The surface that the binder covered ran along one face of a helix, through a proline-containing loop and into a short strand, and took in a neighbouring polar loop and a spot near the N-terminus. It belonged to a bacterial polymerase beta nucleotidyltransferase domain-containing protein, and the binder was a 90-residue miniprotein. All structures and changes in binding described here were computed, not measured.

Target sequence: MKSGLSKKTLEKINTVFQQHPEIKTVRLFGSRAIGNYRKNSDIDLALTGKLNDQLLNRIYHELDELPLPYLFDVKIYSQISHAGLKKHIKFFGKEIYSKKQSKERRRLAKSLNPIKKRN

Starting binder sequence: HLTLFERIFSQKGRYNPKYGTTSYPAVEVGGFLVKVRLHISKGKIKKVVAGIWDEETDDVIEVEETSNNITEDDIKSVMEEAQEVIDELQ

In the starting model, the binder's Y19 lay against N57, R58 and H61 of the target helix. Its L33, K35 and W53 gathered around the target's P69, while its E28 and E55 formed salt bridges with the target's K39. Each mutant was compared with the parent, meaning the best design up to that point.

With L to I at position 33, the binder was predicted to underperform the parent by a wide margin. L33, on the fourth strand, had rested against the target's P69. Isoleucine kept that contact and also reached the target's K39, while the binder's D58 lost its hydrogen bond to the target's S6. These changes hardly explained so large a drop. Isoleucine branches closer to the backbone than leucine, so the site may have been sensitive to shape.

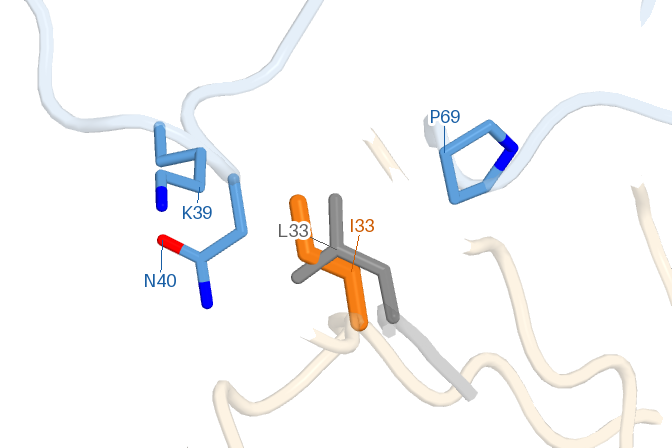
L to I at position 33 near the target's K39, N40 and P69, with the old side chain gray, the new one orange and target residues blue. Dashes in these pictures mark polar contacts in a single prediction; only those that persist from model to model count as bonds in the text.

Following T to K at position 21 and A to S at position 26, the target was predicted to be bound better than by the parent. T21, on the second strand, had only grazed the target's D64. The longer, positive lysine formed salt bridges with the target's D64 and E65 and a hydrogen bond to its H61. In the nearby binder loop, serine kept alanine's contacts with the target's N40 and P69 and added a hydrogen bond to the P69 backbone. Either swap could have supplied the gain, and both were carried forward.

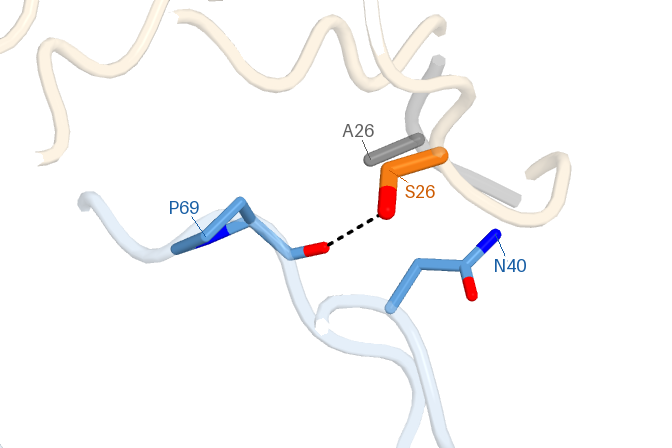
A to S at position 26, with the target's N40 and P69.

The mutant carrying E to H at position 55 matched the parent in predicted binding. The loop glutamate had formed a salt bridge with the target's K39, whereas histidine made no lasting contact. That bridge appeared dispensable, perhaps because the binder's E28 also paired with the same lysine. The parent was retained.

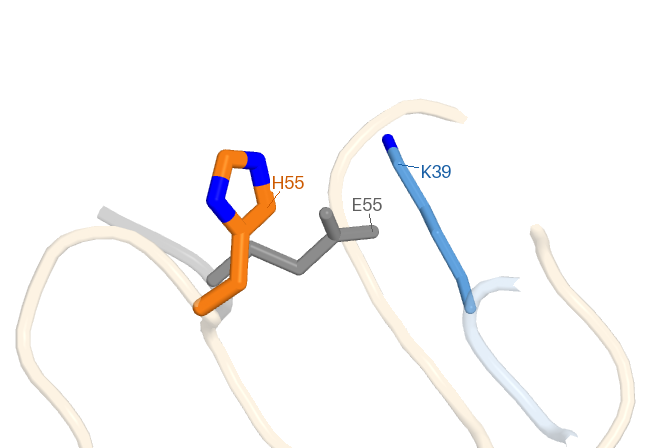
E to H at position 55, with the target's K39.

K to V at position 18 brought no change in predicted binding. This loop lysine had only brushed the target's Q54 and N57, and valine brushed N57 alone. The binder's Y19 gained a contact with N57, but the swap offered no clear advantage and was left behind.

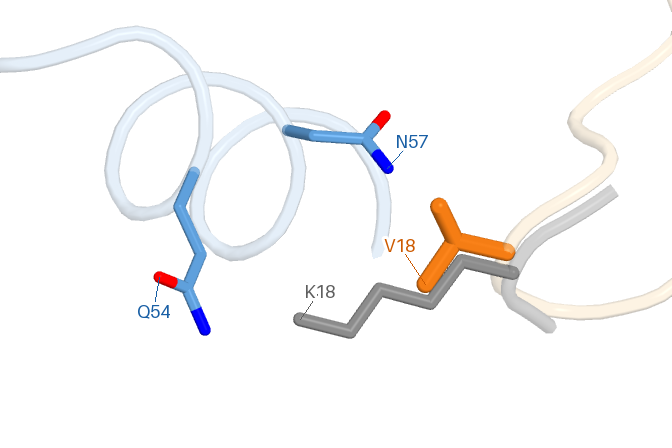
K to V at position 18, with the target's Q54 and N57.

V to Q at position 27, together with D to Y at position 58, counted as neutral in the prediction. Both residues at 27 stayed at the fringe of the target's N40. On the sixth strand, tyrosine kept the aspartate's contact with the target's K8 but gave up its hydrogen bond to S6. Neither swap was kept.

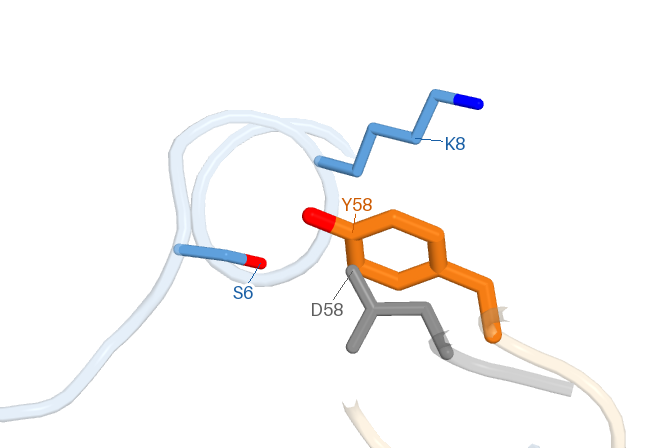
D to Y at position 58, with the target's S6 and K8.

When Y to E at position 19 was assessed, the binder underperformed the parent in the prediction. Glutamate still lay against the target's H61, as tyrosine had, but the binder's K21 lost its hydrogen bond to H61 and its salt bridge with D64. Replacing a broad ring with a negative charge near the acidic end of the target helix may have disturbed that network.

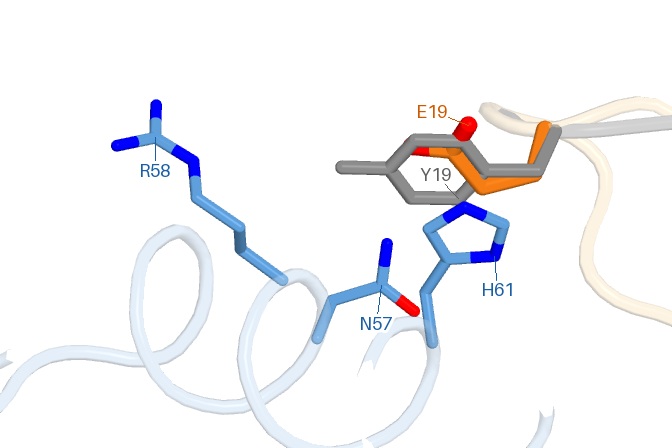
Y to E at position 19, with the target's N57, R58 and H61.

After I to L at position 75, the target was expected to be bound better than by the parent. This position, in the binder's second helix, had no stable contact with the target in either form. Elsewhere, the binder's Y19 gained a contact with the target's N57, and K21 lost its hydrogen bond to H61. The contacts did not explain the gain, although leucine generally suits a helix better than isoleucine and may have steadied the fold. This mutant became the parent.

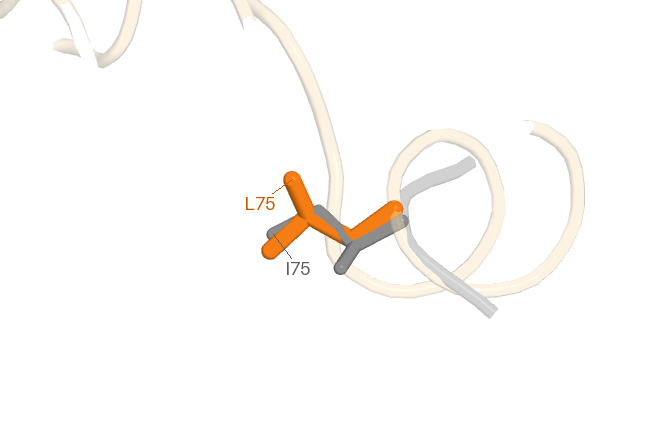
I to L at position 75, with no target residue close enough to be drawn.

The binder carrying E to F at position 28 and L to M at position 33 fell far short of the parent in predicted binding. On the third strand, phenylalanine lay against the target's K39 and N40 but could not replace the glutamate's salt bridge. Methionine kept leucine's contacts with the target's N40 and P69 and lost the one with K39. The effects could not be separated, but the result fitted the earlier suggestion that position 33 was sensitive to shape.

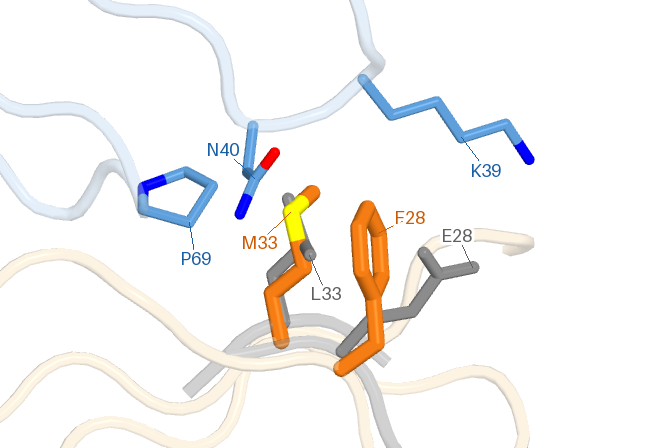
E to F at position 28 and L to M at position 33, with the target's K39, N40 and P69.

S to N at position 23 with E to R at position 55 gave a much worse predicted binder. Asparagine, on the second strand, preserved serine's hydrogen bond to the target's D64 and also touched L71. Arginine put a positive charge beside the target's K39, where a salt bridge had been. The binder's Y19 lost contact with the target's N57 and R58, and its K35 lost a hydrogen bond to the D64 backbone. Since histidine had been tolerated at 55, repulsion or crowding at 23 seemed likelier causes than the missing bridge.

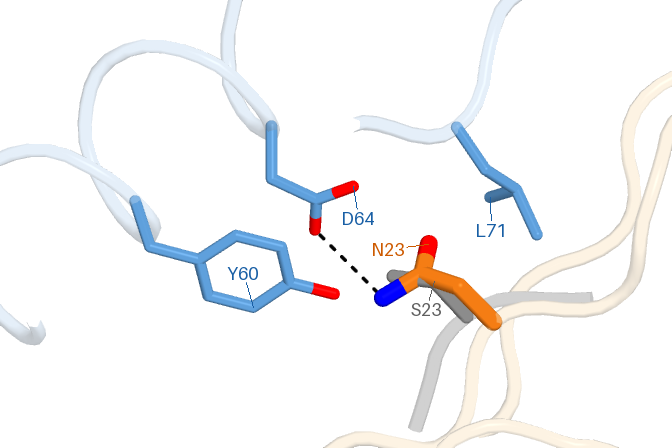
S to N at position 23, with the target's Y60, D64 and L71.

H to Y at position 39, together with G to T at position 51, was a predicted winner. Neither original residue had made a lasting contact with the target. The tyrosine, on the binder's fourth strand, lay against the target's E65 and hydrogen-bonded to it, and the binder's R37 gained a hydrogen bond to the target's D64 backbone. On the fifth strand, threonine reached the target's P67 where glycine had offered no side chain. Threonine also suits a strand much better than glycine does. Both swaps passed into the new parent.

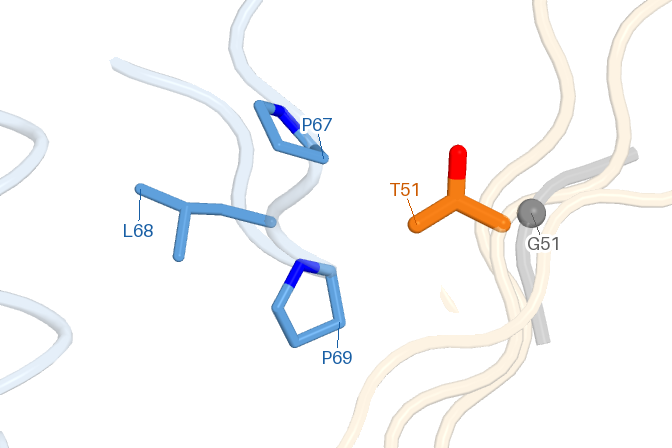
G to T at position 51, with the target's P67, L68 and P69.

With E to Y at position 28, the binder was predicted to perform like the parent, and the swap was not kept. Tyrosine stayed against the target's K39 without the salt bridge, and the binder's R14 lost its hydrogen bond to the target's F72 backbone. An aromatic ring was thus tolerated here, which pointed toward methionine 33 as the likelier problem in the earlier pair, though the ring and the parent both differed.

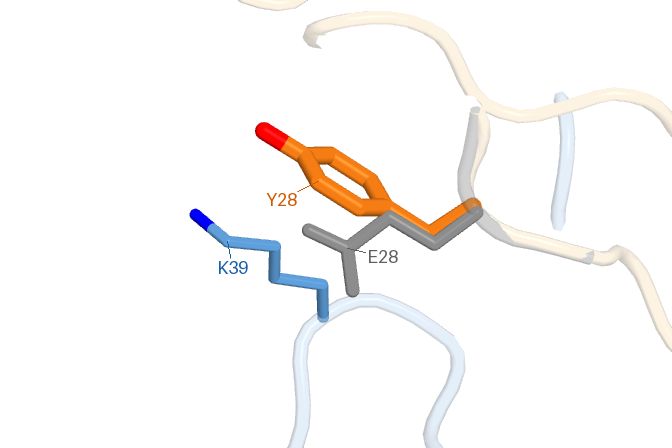
E to Y at position 28, with the target's K39.

Following R to Q at position 14, the target was expected to be bound as well as by the parent. On the first strand, arginine had formed a salt bridge with the target's D42, touched L71 and hydrogen-bonded to the F72 backbone. Glutamine traded all this for a hydrogen bond to the target's Y60. A residue rich in contacts was therefore not necessarily essential. The parent kept its arginine.

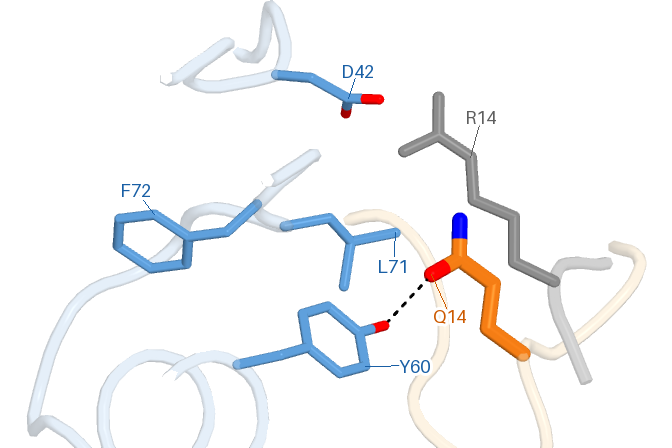
R to Q at position 14, with the target's D42, Y60, L71 and F72.

The mutant carrying D to E at position 58 equalled the parent in modelled binding and was set aside. The longer acid still hydrogen-bonded to the target's S6, and reached T9 in place of K8. The binder's L33 lost contact with the target's K39 and N40, and its T51 with P67, at no evident cost. As with tyrosine earlier, this edge of the interface seemed permissive.

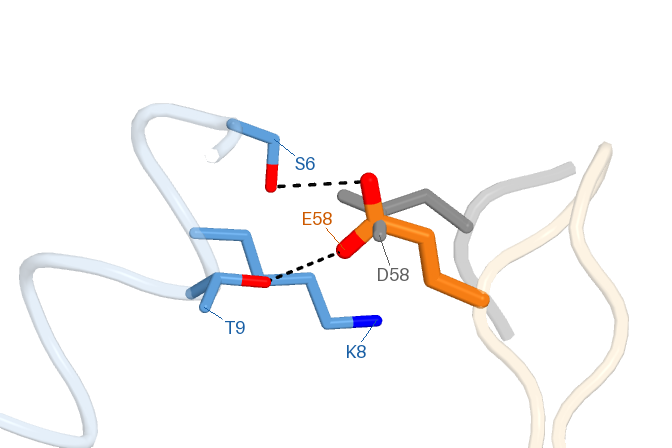
D to E at position 58, with the target's S6, K8 and T9.

Y back to H at position 39 left predicted binding about the same. Histidine only skimmed the target's E65, and the binder's R37 lost its hydrogen bonds to the backbone of D64 and E65. Because this reversal left T51 in place, it suggested that threonine had supplied most of the pair's gain, whether through contact or by firming its strand. Tyrosine remained in the parent.

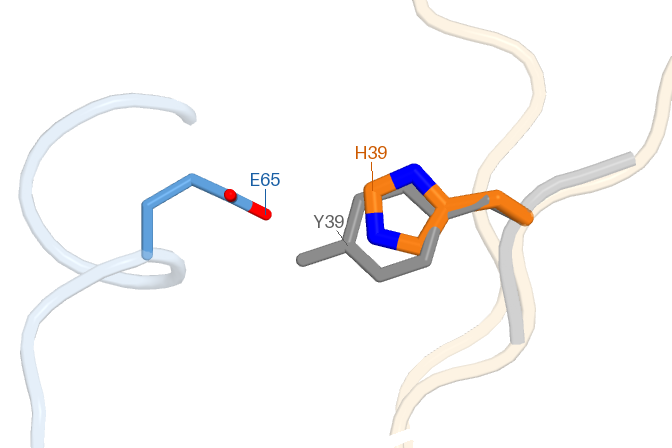
Y to H at position 39, with the target's E65.

K to I at position 18 with Y to L at position 19 was a heavy loser in the prediction. Isoleucine remained marginal, near the target's N57. Leucine lay against the target's Y60 and H61, whereas tyrosine had covered R58 and H61. Farther along, the binder's R37 and Y39 lost contacts with the target's E65, and T51 left P67. Valine had been tolerated at 18 and glutamate unfavorable at 19, so loss of the ring was the likelier cause.

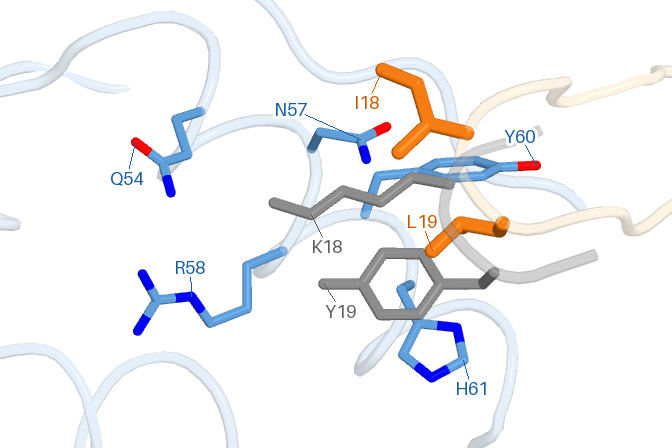
K to I at position 18 and Y to L at position 19, with the target's Q54, N57, R58, Y60 and H61.

Assessed with K to R at position 21 and E to F at position 55, the binder underperformed the parent in predicted binding. Arginine kept a salt bridge with the target's E65 but lost lysine's bridge with D64 and its hydrogen bond to H61. The binder's R37 also lost its hydrogen bonds to the target backbone. Phenylalanine touched the target's K39 without pairing with its charge. Arginine's broader head may have fitted the acidic patch poorly, although phenylalanine could have shared the blame.

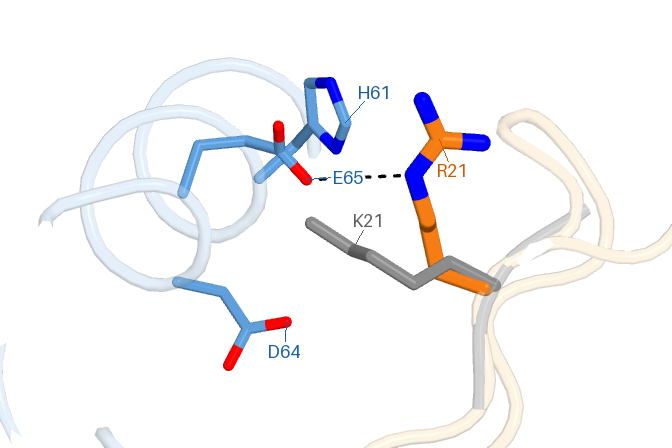
K to R at position 21, with the target's H61, D64 and E65.

Following Y to K at position 24 and R to Y at position 37, the target was predicted to be bound far worse than by the parent. Position 24 only grazed the target's L71 either way. On the fourth strand, R37 had formed a salt bridge with the target's E65 and hydrogen bonds to the backbone of D64 and E65. Tyrosine made none of these, and the binder's K21 lost its hydrogen bond to the target's H61. Losing a cation at the acidic end of the helix was a plausible cause, though the swap at 24 might also have unsettled the binder's sheet.

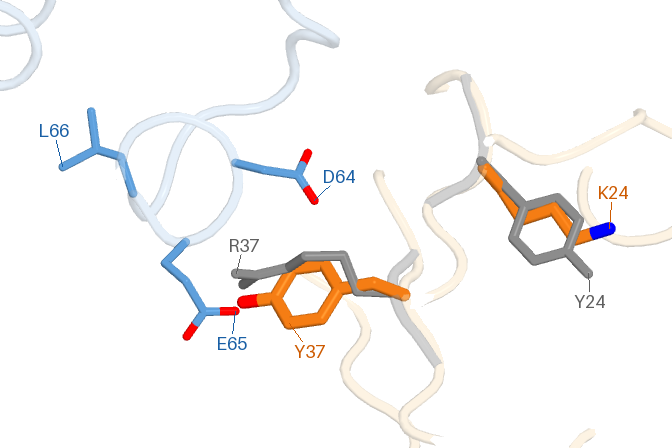
Y to K at position 24 and R to Y at position 37, with the target's D64, E65 and L66.

The best design overall combined T to K at position 21, A to S at 26, H to Y at 39, G to T at 51 and I to L at 75. It was predicted to bind far better than the starting design, and its interface was modelled with confidence.

Final binder sequence: HLTLFERIFSQKGRYNPKYGKTSYPSVEVGGFLVKVRLYISKGKIKKVVATIWDEETDDVIEVEETSNNITEDDLKSVMEEAQEVIDELQ

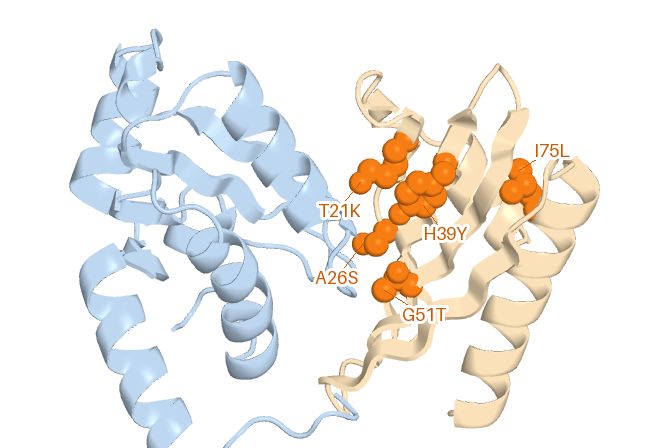
The whole final complex, with the target pale blue, the binder pale orange and side chains that differ from the start shown as orange spheres.

For this target, the predictions favored positive side chains around its D64 and E65, supplied by the binder's K21, K35 and R37, with a small hydrogen-bonding serine at 23. They favored a tyrosine at binder position 19 against the target helix near H61. Over the target's proline loop, the preferred arrangement had leucine at 33, serine at 26 and threonine at 51, alongside W53, which like K35 was never varied. Leucine at 75 helped from outside the interface.

Binder positions 14, 18, 27, 28, 39 and 58 each accepted an alternative with little predicted change, and either acid facing the target's K39 could be given up singly. The clearest swaps to avoid were isoleucine at 33 and glutamate at 19. On the less certain evidence of paired swaps, the predictions also argued against methionine at 33, leucine at 19, arginine at 21, removing the charge at 37, and placing a positive charge beside the target's K39.